# Designing a minibinder against ribosomal protein uL18

The target is large ribosomal subunit protein uL18 from Desulforapulum autotrophicum.

Target sequence: MANKSTRLVSRLKRQKRIRKRITGTGERPRLCVFRSSAHIYAQVIDDVTGSTLAAASTLDKEFIENKDKLVGKDAATAIGRLVGARALEKGISKVVFDRNGFLYHGRVKALSDGAREAGLNF

Starting binder sequence: QRERERALRDGELGKQSMQRLAQMINDRDAFAKEYEALKAYARKNMSPEYARDLAEMMEEHYRWVMQ

Predicted structure:
Amino acid sequence: MANKSTRLVSRLKRQKRIRKRITGTGERPRLCVFRSSAHIYAQVIDDVTGSTLAAASTLDKEFIENKDKLVGKDAATAIGRLVGARALEKGISKVVFDRNGFLYHGRVKALSDGAREAGLNF
Amino acid sequence: QRERERALRDGELGKQSMQRLAQMINDRDAFAKEYEALKAYARKNMSPEYARDLAEMMEEHYRWVMQ
């Protein structure tokens, strides 16, 4: 039976872990998604080195030139496919998706679906 | 053509900004300081529309890091 001191320590450790971000490595980088009203960004990041290994956004040259008529979730899916393809070109097939729990819907989910369609495992 | 070149420049500057924030994911104080600096940078150096959009994306990233 845990005493009160042990429970307090466990609560404090849980609080710290809740605030920790998911960390990517070179073997399994972190797939991050950031969005605004008009645009969406995806990055595949090696947090150990601080390097972005692949990225795609609705402001990329390829998107502006070829897919700029897509909007909303359709654009997000296209960006997911694009970042997934770019990651695979660099030999990255496994990622950890940063699911903050509060944002996995709408365009973020659509991007995730696109990245899986491209072949990323997560 | 001119609007296209501006969009490509804004996109590149925004990509660099998000990369810098990603490097600070494990240092809340450094992240918060750089987040404010990058918002000011965007207002000064990017189109107004894109600067607002970038600030929204950085704030979303801020929420992921700081909660």
């Amino acid at each position: 039976m845990a005493n009160k001191s042990t429970r307090l320590v466990s609560r404090l450790k849980r609080q710290k872990r809740i605030r920790k971000r998911i960390t990517g490595t070179g073997e399994r980088p972190r797939l991050c998604v950031f969005r605004s009203s008009a645009h969406i960004y995806a990055q595949v990041i090696d947090d150990v080195t601080g390097s972005t290994l692949a990225a795609a956004s609705t402001l990329d040259k390829e998107f502006i030139e070829n897919k700029d008529k897509l909007v909303g979730k359709d654009a997000a899916t296209a960006i997911g496919r694009l970042v997934g393809a770019r990651a695979l070109e660099k030999g990255i097939s496994k990622v950890v998706f940063d699911r903050n729990g509060f944002l996995y819907h709408g365009r973020v989910k659509a991007l995730s679906d696109g990245a899986r369609e491209a072949g990323l495992n997560f | 053509q001119r609007e296209r070149e501006r969009a490509l420049r804004d996109g590149e500057l925004g990509k660099q900004s998000m990369q810098r924030l990603a490097q600070m994911i494990n240092d809340r104080d450094a992240f918060a300081k750089e987040y404010e600096a990058l918002k000011a940078y965007a207002r000064k150096n990017m189109s107004p529309e894109y600067a607002r959009d970038l600030a929204e994306m950085m704030e979303e990233h801020y929420r992921w890091v700081m909660q």

All structures here, and the effects of all substitutions, are computed predictions rather than measurements.

## Q23H and M57Q

Is binding predicted to be tighter or looser after Q23H in helix 1 and M57Q in helix 3? Looser, so the starting design remains the parent on which variants are built. Neither design can be placed reliably on the target, so contacts offer no explanation.

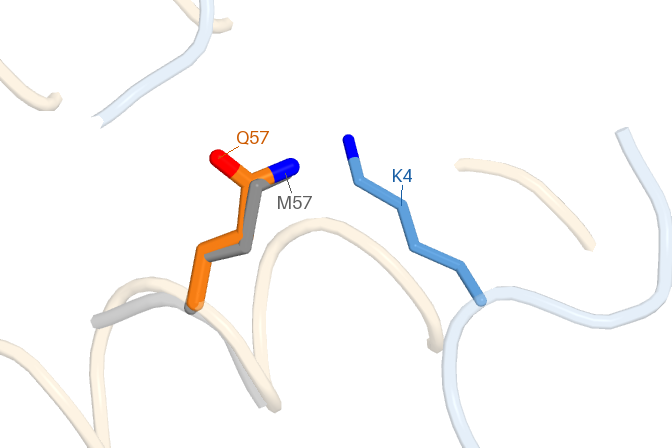
M57Q near target Lys4, with the old binder overlaid on the new pose (old side chain gray, new one orange, target residues blue). Dashes in these pictures mark polar contacts in a single prediction; the text follows the consensus of the predictions, so the two can differ.

## I25A

Would you keep the I25A variant or drop it? Either way, predicted binding hardly shifts, and the parent stays. With both poses uncertain, the role of this binder loop residue is unclear.

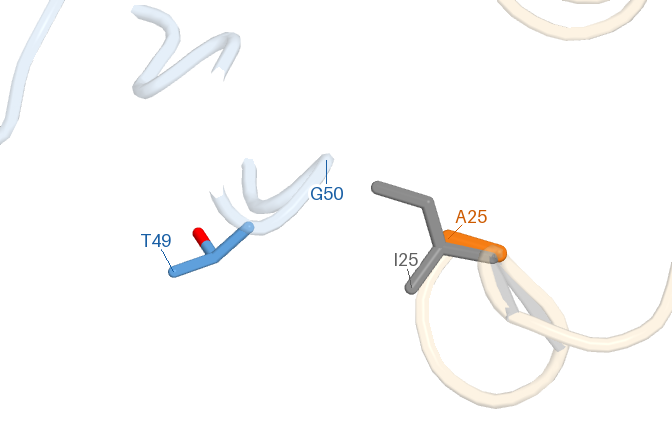
I25A near target Thr49 and Gly50, with the old binder overlaid on the new pose.

## A22T

If we swap in A22T, does the binder hold onto the target any differently? Yes, it is predicted to hold on far better, and this variant becomes the parent.

The binder now has a well-defined pose, in which Thr22 of helix 1 hydrogen-bonds to target Gln43 and rests against target Ile45. Threonine probably suits this mixed patch because it offers a hydroxyl, which alanine lacks, alongside a nonpolar methyl group.

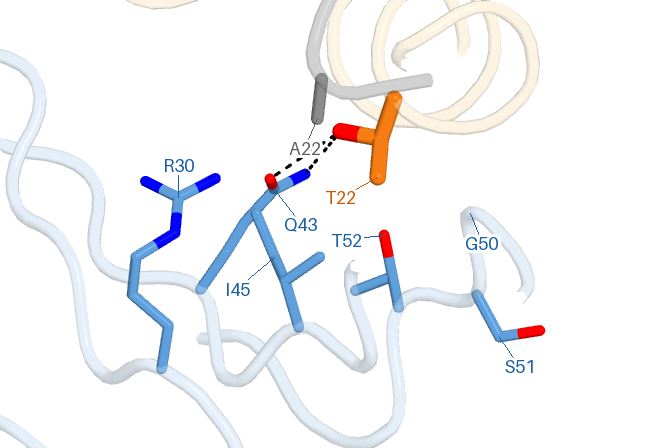
A22T among target Arg30, Gln43, Ile45 and Gly50.

## W64N

What's the predicted binding outcome of W64N? A large reduction, so Trp64 stays.

In the parent, this helix 3 tryptophan lies against target Arg21, Arg30, Asp47 and Asn100 and hydrogen-bonds to target Asp98. The variant has no dependable pose. Asparagine can donate a hydrogen bond too, but is probably too small to span this surface.

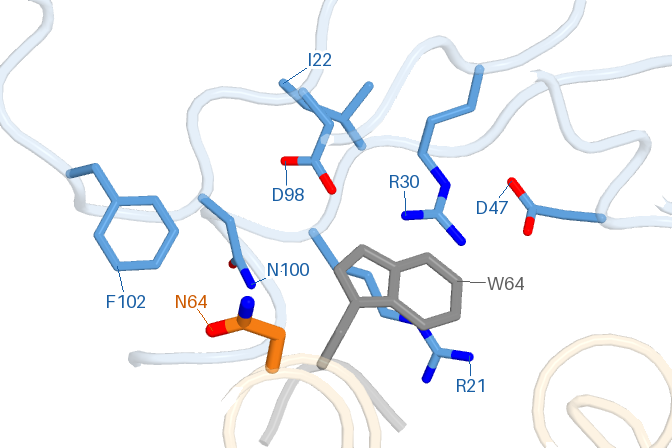
W64N overlaid on the parent's pose, near target Arg21, Arg30, Asp47 and Asp98.

## M57I and W64R

Tighter or looser binding after M57I with W64R? Far looser, by prediction, and neither is kept.

The parent's Met57, in helix 3, touches target Phe34, Arg35, Ser36 and His39, whereas the variant's placement is uncertain. Branched isoleucine may fit less well than flexible methionine, and arginine may be repelled by the target arginines around binder position 64. The two effects cannot be separated.

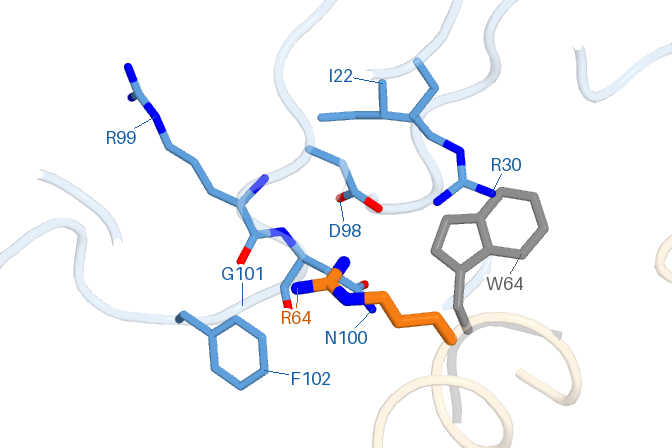
W64R overlaid on the parent's pose, near target Arg30, Asp98 and Asn100.

## W64L

Would you keep the W64L variant or drop it? Drop it; predicted binding suffers greatly.

No reliable pose emerges. Leucine is hydrophobic, so greasiness alone seems insufficient at binder position 64. It lacks the broad, flat ring that tryptophan can lay against target Arg21 and Arg30.

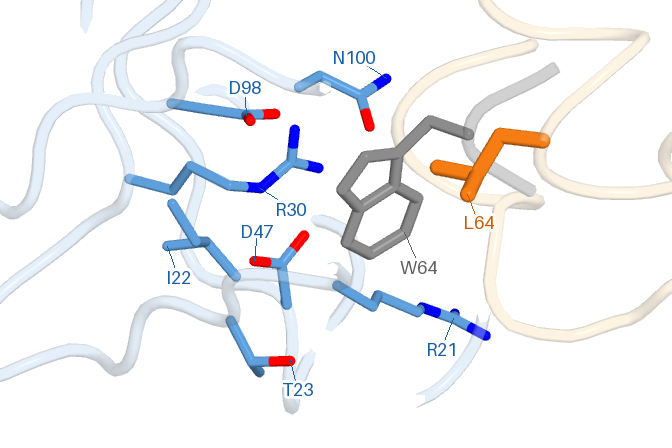
W64L overlaid on the parent's pose, near target Arg21, Ile22 and Arg30.

## H61W

With H61W swapped in, does the binder hold on any differently? Yes, its modelled grip weakens, so His61 stays.

This helix 3 histidine sits against target Phe34, while tryptophan meets target Arg30 and Ile45 instead. Binder Thr22 gains contact with target Gly50, but binder Met57 leaves target His39, and binder Glu60 loses its salt bridge and hydrogen bond to target Arg35. The larger ring appears to unsettle its neighbours along the helix.

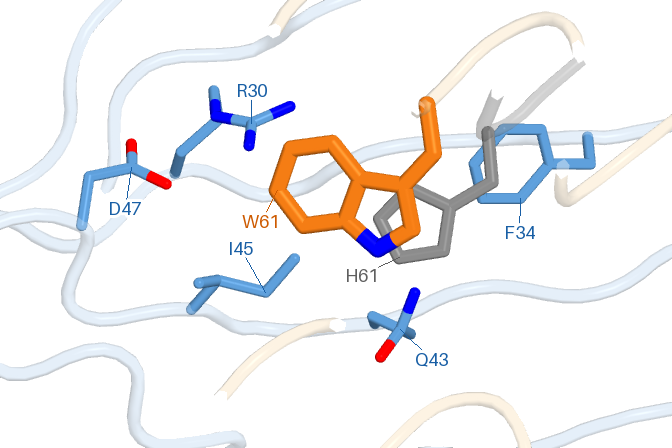
H61W among target Arg30, Phe34 and Ile45.

## W64H

What's the binding outcome of W64H? A large predicted reduction, and the parent stands.

Histidine retains an aromatic ring and a hydrogen-bond donor, yet the variant cannot be positioned with confidence. A single small ring probably cannot cover the target arginines while also reaching target Asp98, as the parent's tryptophan does.

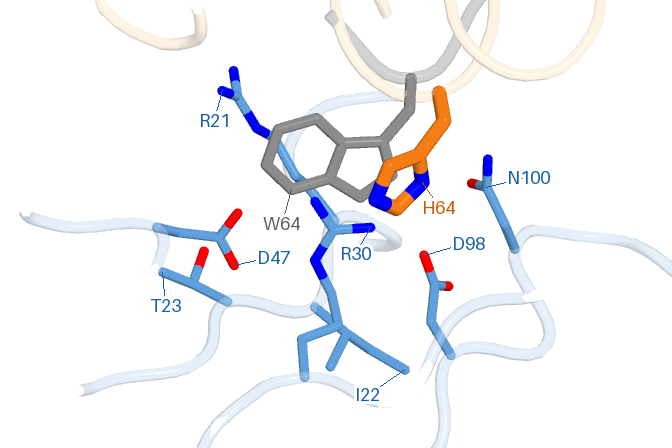
W64H overlaid on the parent's pose, near target Arg21, Arg30 and Asp98.

## L8V and Y50E

Tighter or looser binding after L8V with Y50E? Much looser in the prediction, so both are discarded.

In the parent, Leu8 of helix 1 contacts target Lys61 and Ile64, and Tyr50 of helix 3 contacts target His39 and Leu59. The variant's pose is unresolved. Trading a ring for a charge beside target Leu59 is a plausible cost, though the shorter valine could also contribute.

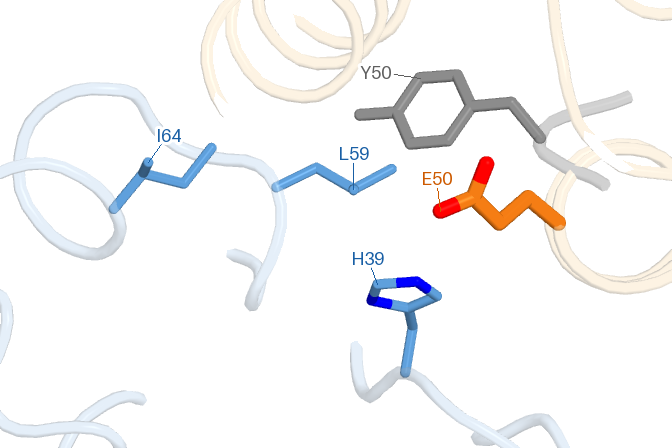
Y50E beside target His39, Leu59 and Ile64.

## Y50F

Would you keep the Y50F variant or drop it? Keep it; predicted binding improves, making this the parent.

Phenylalanine meets target His39 and Leu59 just as tyrosine does, suggesting that the ring matters and the hydroxyl is dispensable. Elsewhere, binder Ile25 settles against target Asp47 and Gly50, while binder Glu60 loses contact with target Phe102.

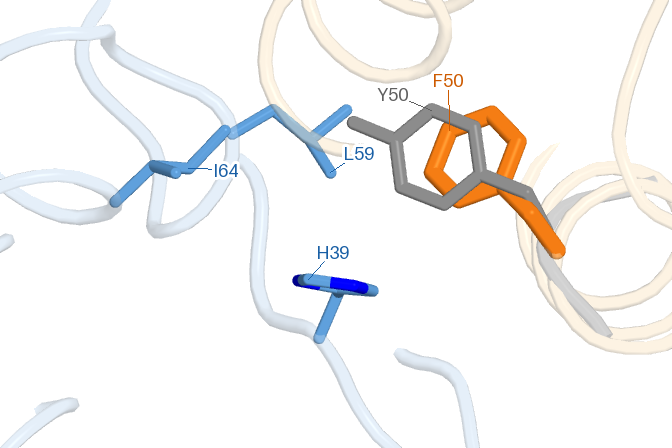
Y50F beside target His39, Leu59 and Ile64.

## R4W

If we swap in R4W, does the binder's hold change? Yes, it is predicted to weaken sharply, so Arg4 stays.

This helix 1 arginine only grazes target Glu65, and the variant lacks a trustworthy pose. So faint a contact does not explain the loss, although attraction between the opposite charges may matter.

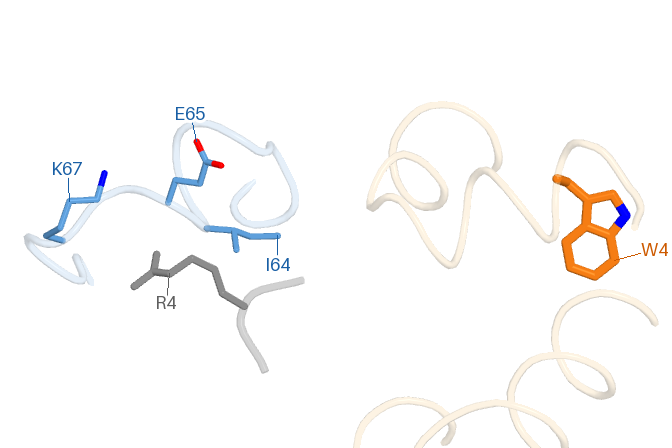
R4W overlaid on the parent's pose, near target Ile64, Glu65 and Lys67.

## K15F

What's the expected binding outcome of K15F? A steep reduction, and the variant is dropped.

Binder Lys15, in helix 1, lies along target Tyr41 and Leu59 and forms a salt bridge with target Asp60. With phenylalanine the pose shifts, and the ring touches target Tyr41, Ala55, Ala56 and Ser57. The site seems to favor lysine's pairing of a nonpolar stem with a charged tip.

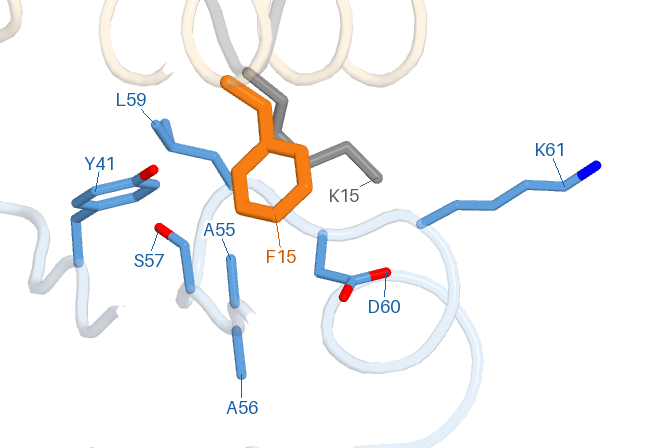
K15F among target Tyr41, Ser57, Leu59 and Asp60.

## I25H

Tighter or looser binding after I25H? Far looser, as modelled, so Ile25 stays.

Isoleucine rests on target Asp47 and Gly50, whereas histidine merely brushes target Arg30 and Asp47. Binder Asn26 loses its hydrogen bonds to the backbone of target Asp47 and Val48, and binder Asp53 no longer packs against target Ser36. These losses apparently outweigh new packing by binder Thr22, Met57 and Trp64.

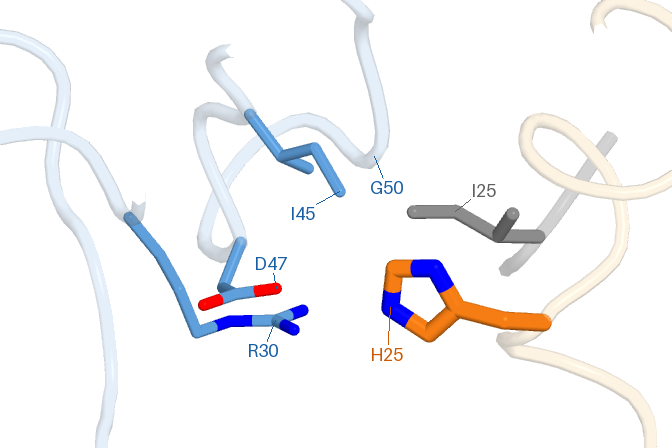
I25H among target Arg30, Asp47 and Gly50.

## D53L

Would you keep the D53L variant or drop it? Drop it; computed binding suffers badly.

Binder Asp53, in helix 3, nestles against target Ser36 and hydrogen-bonds both to it and to the backbone of target Ala38. Leucine's side chain can make neither bond, which may be why the variant finds no convincing pose.

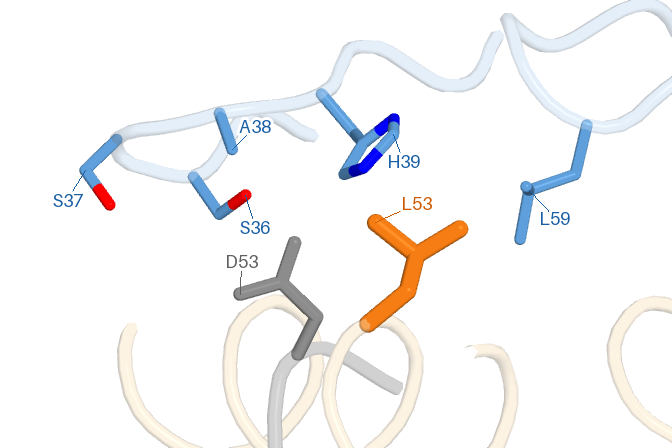
D53L beside target Ser36, Ser37, Ala38 and His39.

## G11V

Does the binder hold on any differently with G11V? Yes, it is expected to lose much of its hold, so Gly11 stays.

This helix 1 glycine lightly touches target Leu59 and Ile64. The variant's placement is uncertain, but a branched side chain may leave too little room for the helix to approach.

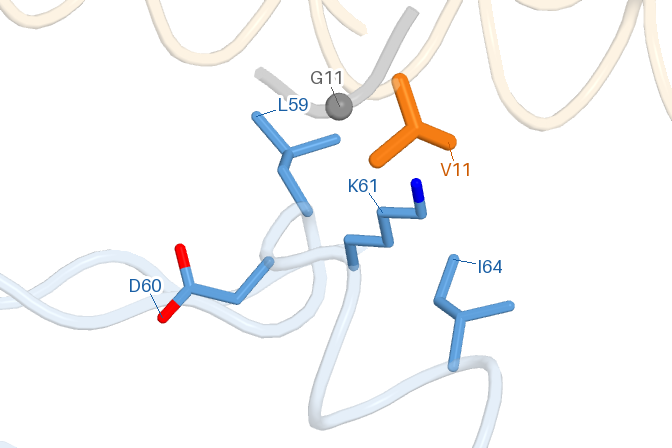
G11V near target Leu59, Asp60, Lys61 and Ile64.

## L8A and E60Q

What's the binding outcome of L8A with E60Q? A predicted improvement, and both pass into the parent.

Binder Ala8 only skims target Lys61 and Ile64, where leucine makes fuller contact. In helix 3, binder Gln60 gives up glutamate's salt bridge to target Arg35 but keeps the hydrogen bond to that residue's backbone, and it touches target Phe102 as well as Phe34. Binder Met57 trades target Ser36 for Leu59, and binder Ile25 eases off target Asp47 and Gly50.

A neutral amide may suit the two target rings better than a charge does, but neither substitution is tested alone.

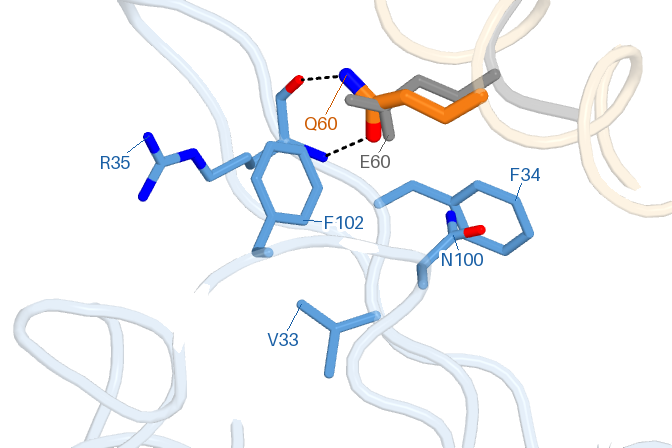
E60Q among target Phe34, Arg35 and Phe102.

## I25K

Tighter or looser binding after I25K? Predicted binding is far looser, and the parent is unchanged.

Binder Ile25 makes only glancing contact with target Arg30, Asp47 and Gly50. Lysine adds packing, a salt bridge and a hydrogen bond with target Asp47, and the backbone of binder Val65 gains a hydrogen bond to target Arg21. These gains leave the result unexplained, though stripping water from the charges could be costly.

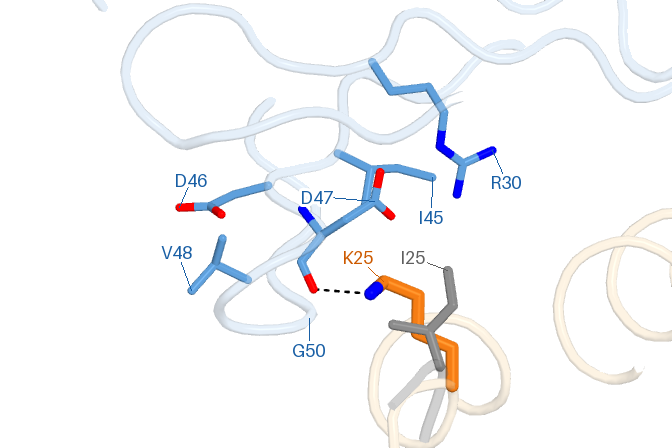
I25K among target Arg30, Asp47 and Gly50.

## F50L and W64R

Would you keep the variant with F50L and W64R or drop it? Drop it; predicted binding falls steeply.

Binder Leu50 scarcely reaches target His39 and Leu59, the partners of phenylalanine, and binder Met57 also loses target Leu59. The parent's Trp64 covers target Arg21, Ile22, Arg30 and Asp47 and hydrogen-bonds to the Ile22 backbone. Binder Arg64 instead forms a salt bridge with target Asp98, touches target Asn100 and hydrogen-bonds through its backbone to target Arg21, but its charge sits close to target Arg30. Repulsion and lost aromatic packing may both contribute.

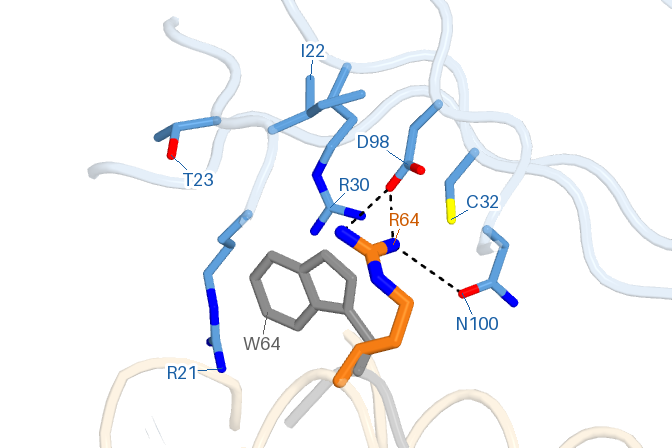
W64R among target Arg21, Arg30, Asp98 and Asn100.

## What this target wants from a binder

The best design carries L8A, A22T, Y50F and E60Q, and is predicted to bind far better than the start, with a confidently modelled interface.

Its sequence: QRERERAARDGELGKQSMQRLTQMINDRDAFAKEYEALKAYARKNMSPEFARDLAEMMEQHYRWVMQ

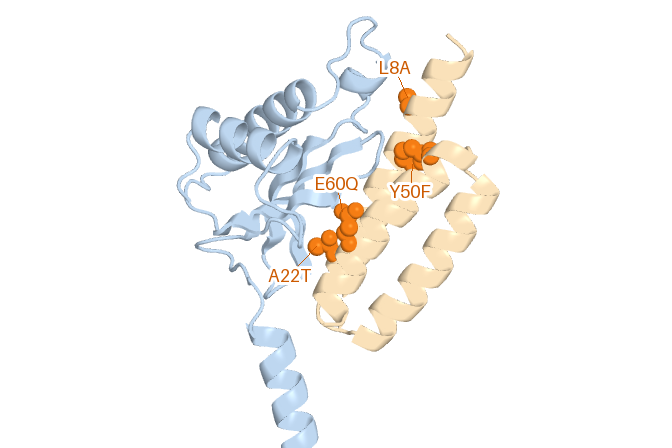
The final complex, with the target pale blue, the binder pale orange and side chains that differ from the start as orange spheres.

On binder helix 1, the predictions favor threonine at 22 for target Gln43 and Ile45, and lysine at 15 for target Tyr41, Leu59 and Asp60. Binder Met18 adds packing against target Phe34 and Tyr41, and the loop's Asn26 bonds to the target backbone, although neither is varied.

On binder helix 3, they favor tryptophan's large ring at 64, phenylalanine at 50 and a hydrogen-bonding aspartate at 53. Binder Met57, Gln60 and His61 gather around target Phe34, with the glutamine supported only in combination with binder Ala8.

The predictions disfavor replacing binder Trp64, adding bulk at binder positions 4, 11 or 61, and placing histidine or lysine at 25. They also argue against swapping the charged residues at 15 and 53 for hydrophobic ones, or counting on a new salt bridge to help.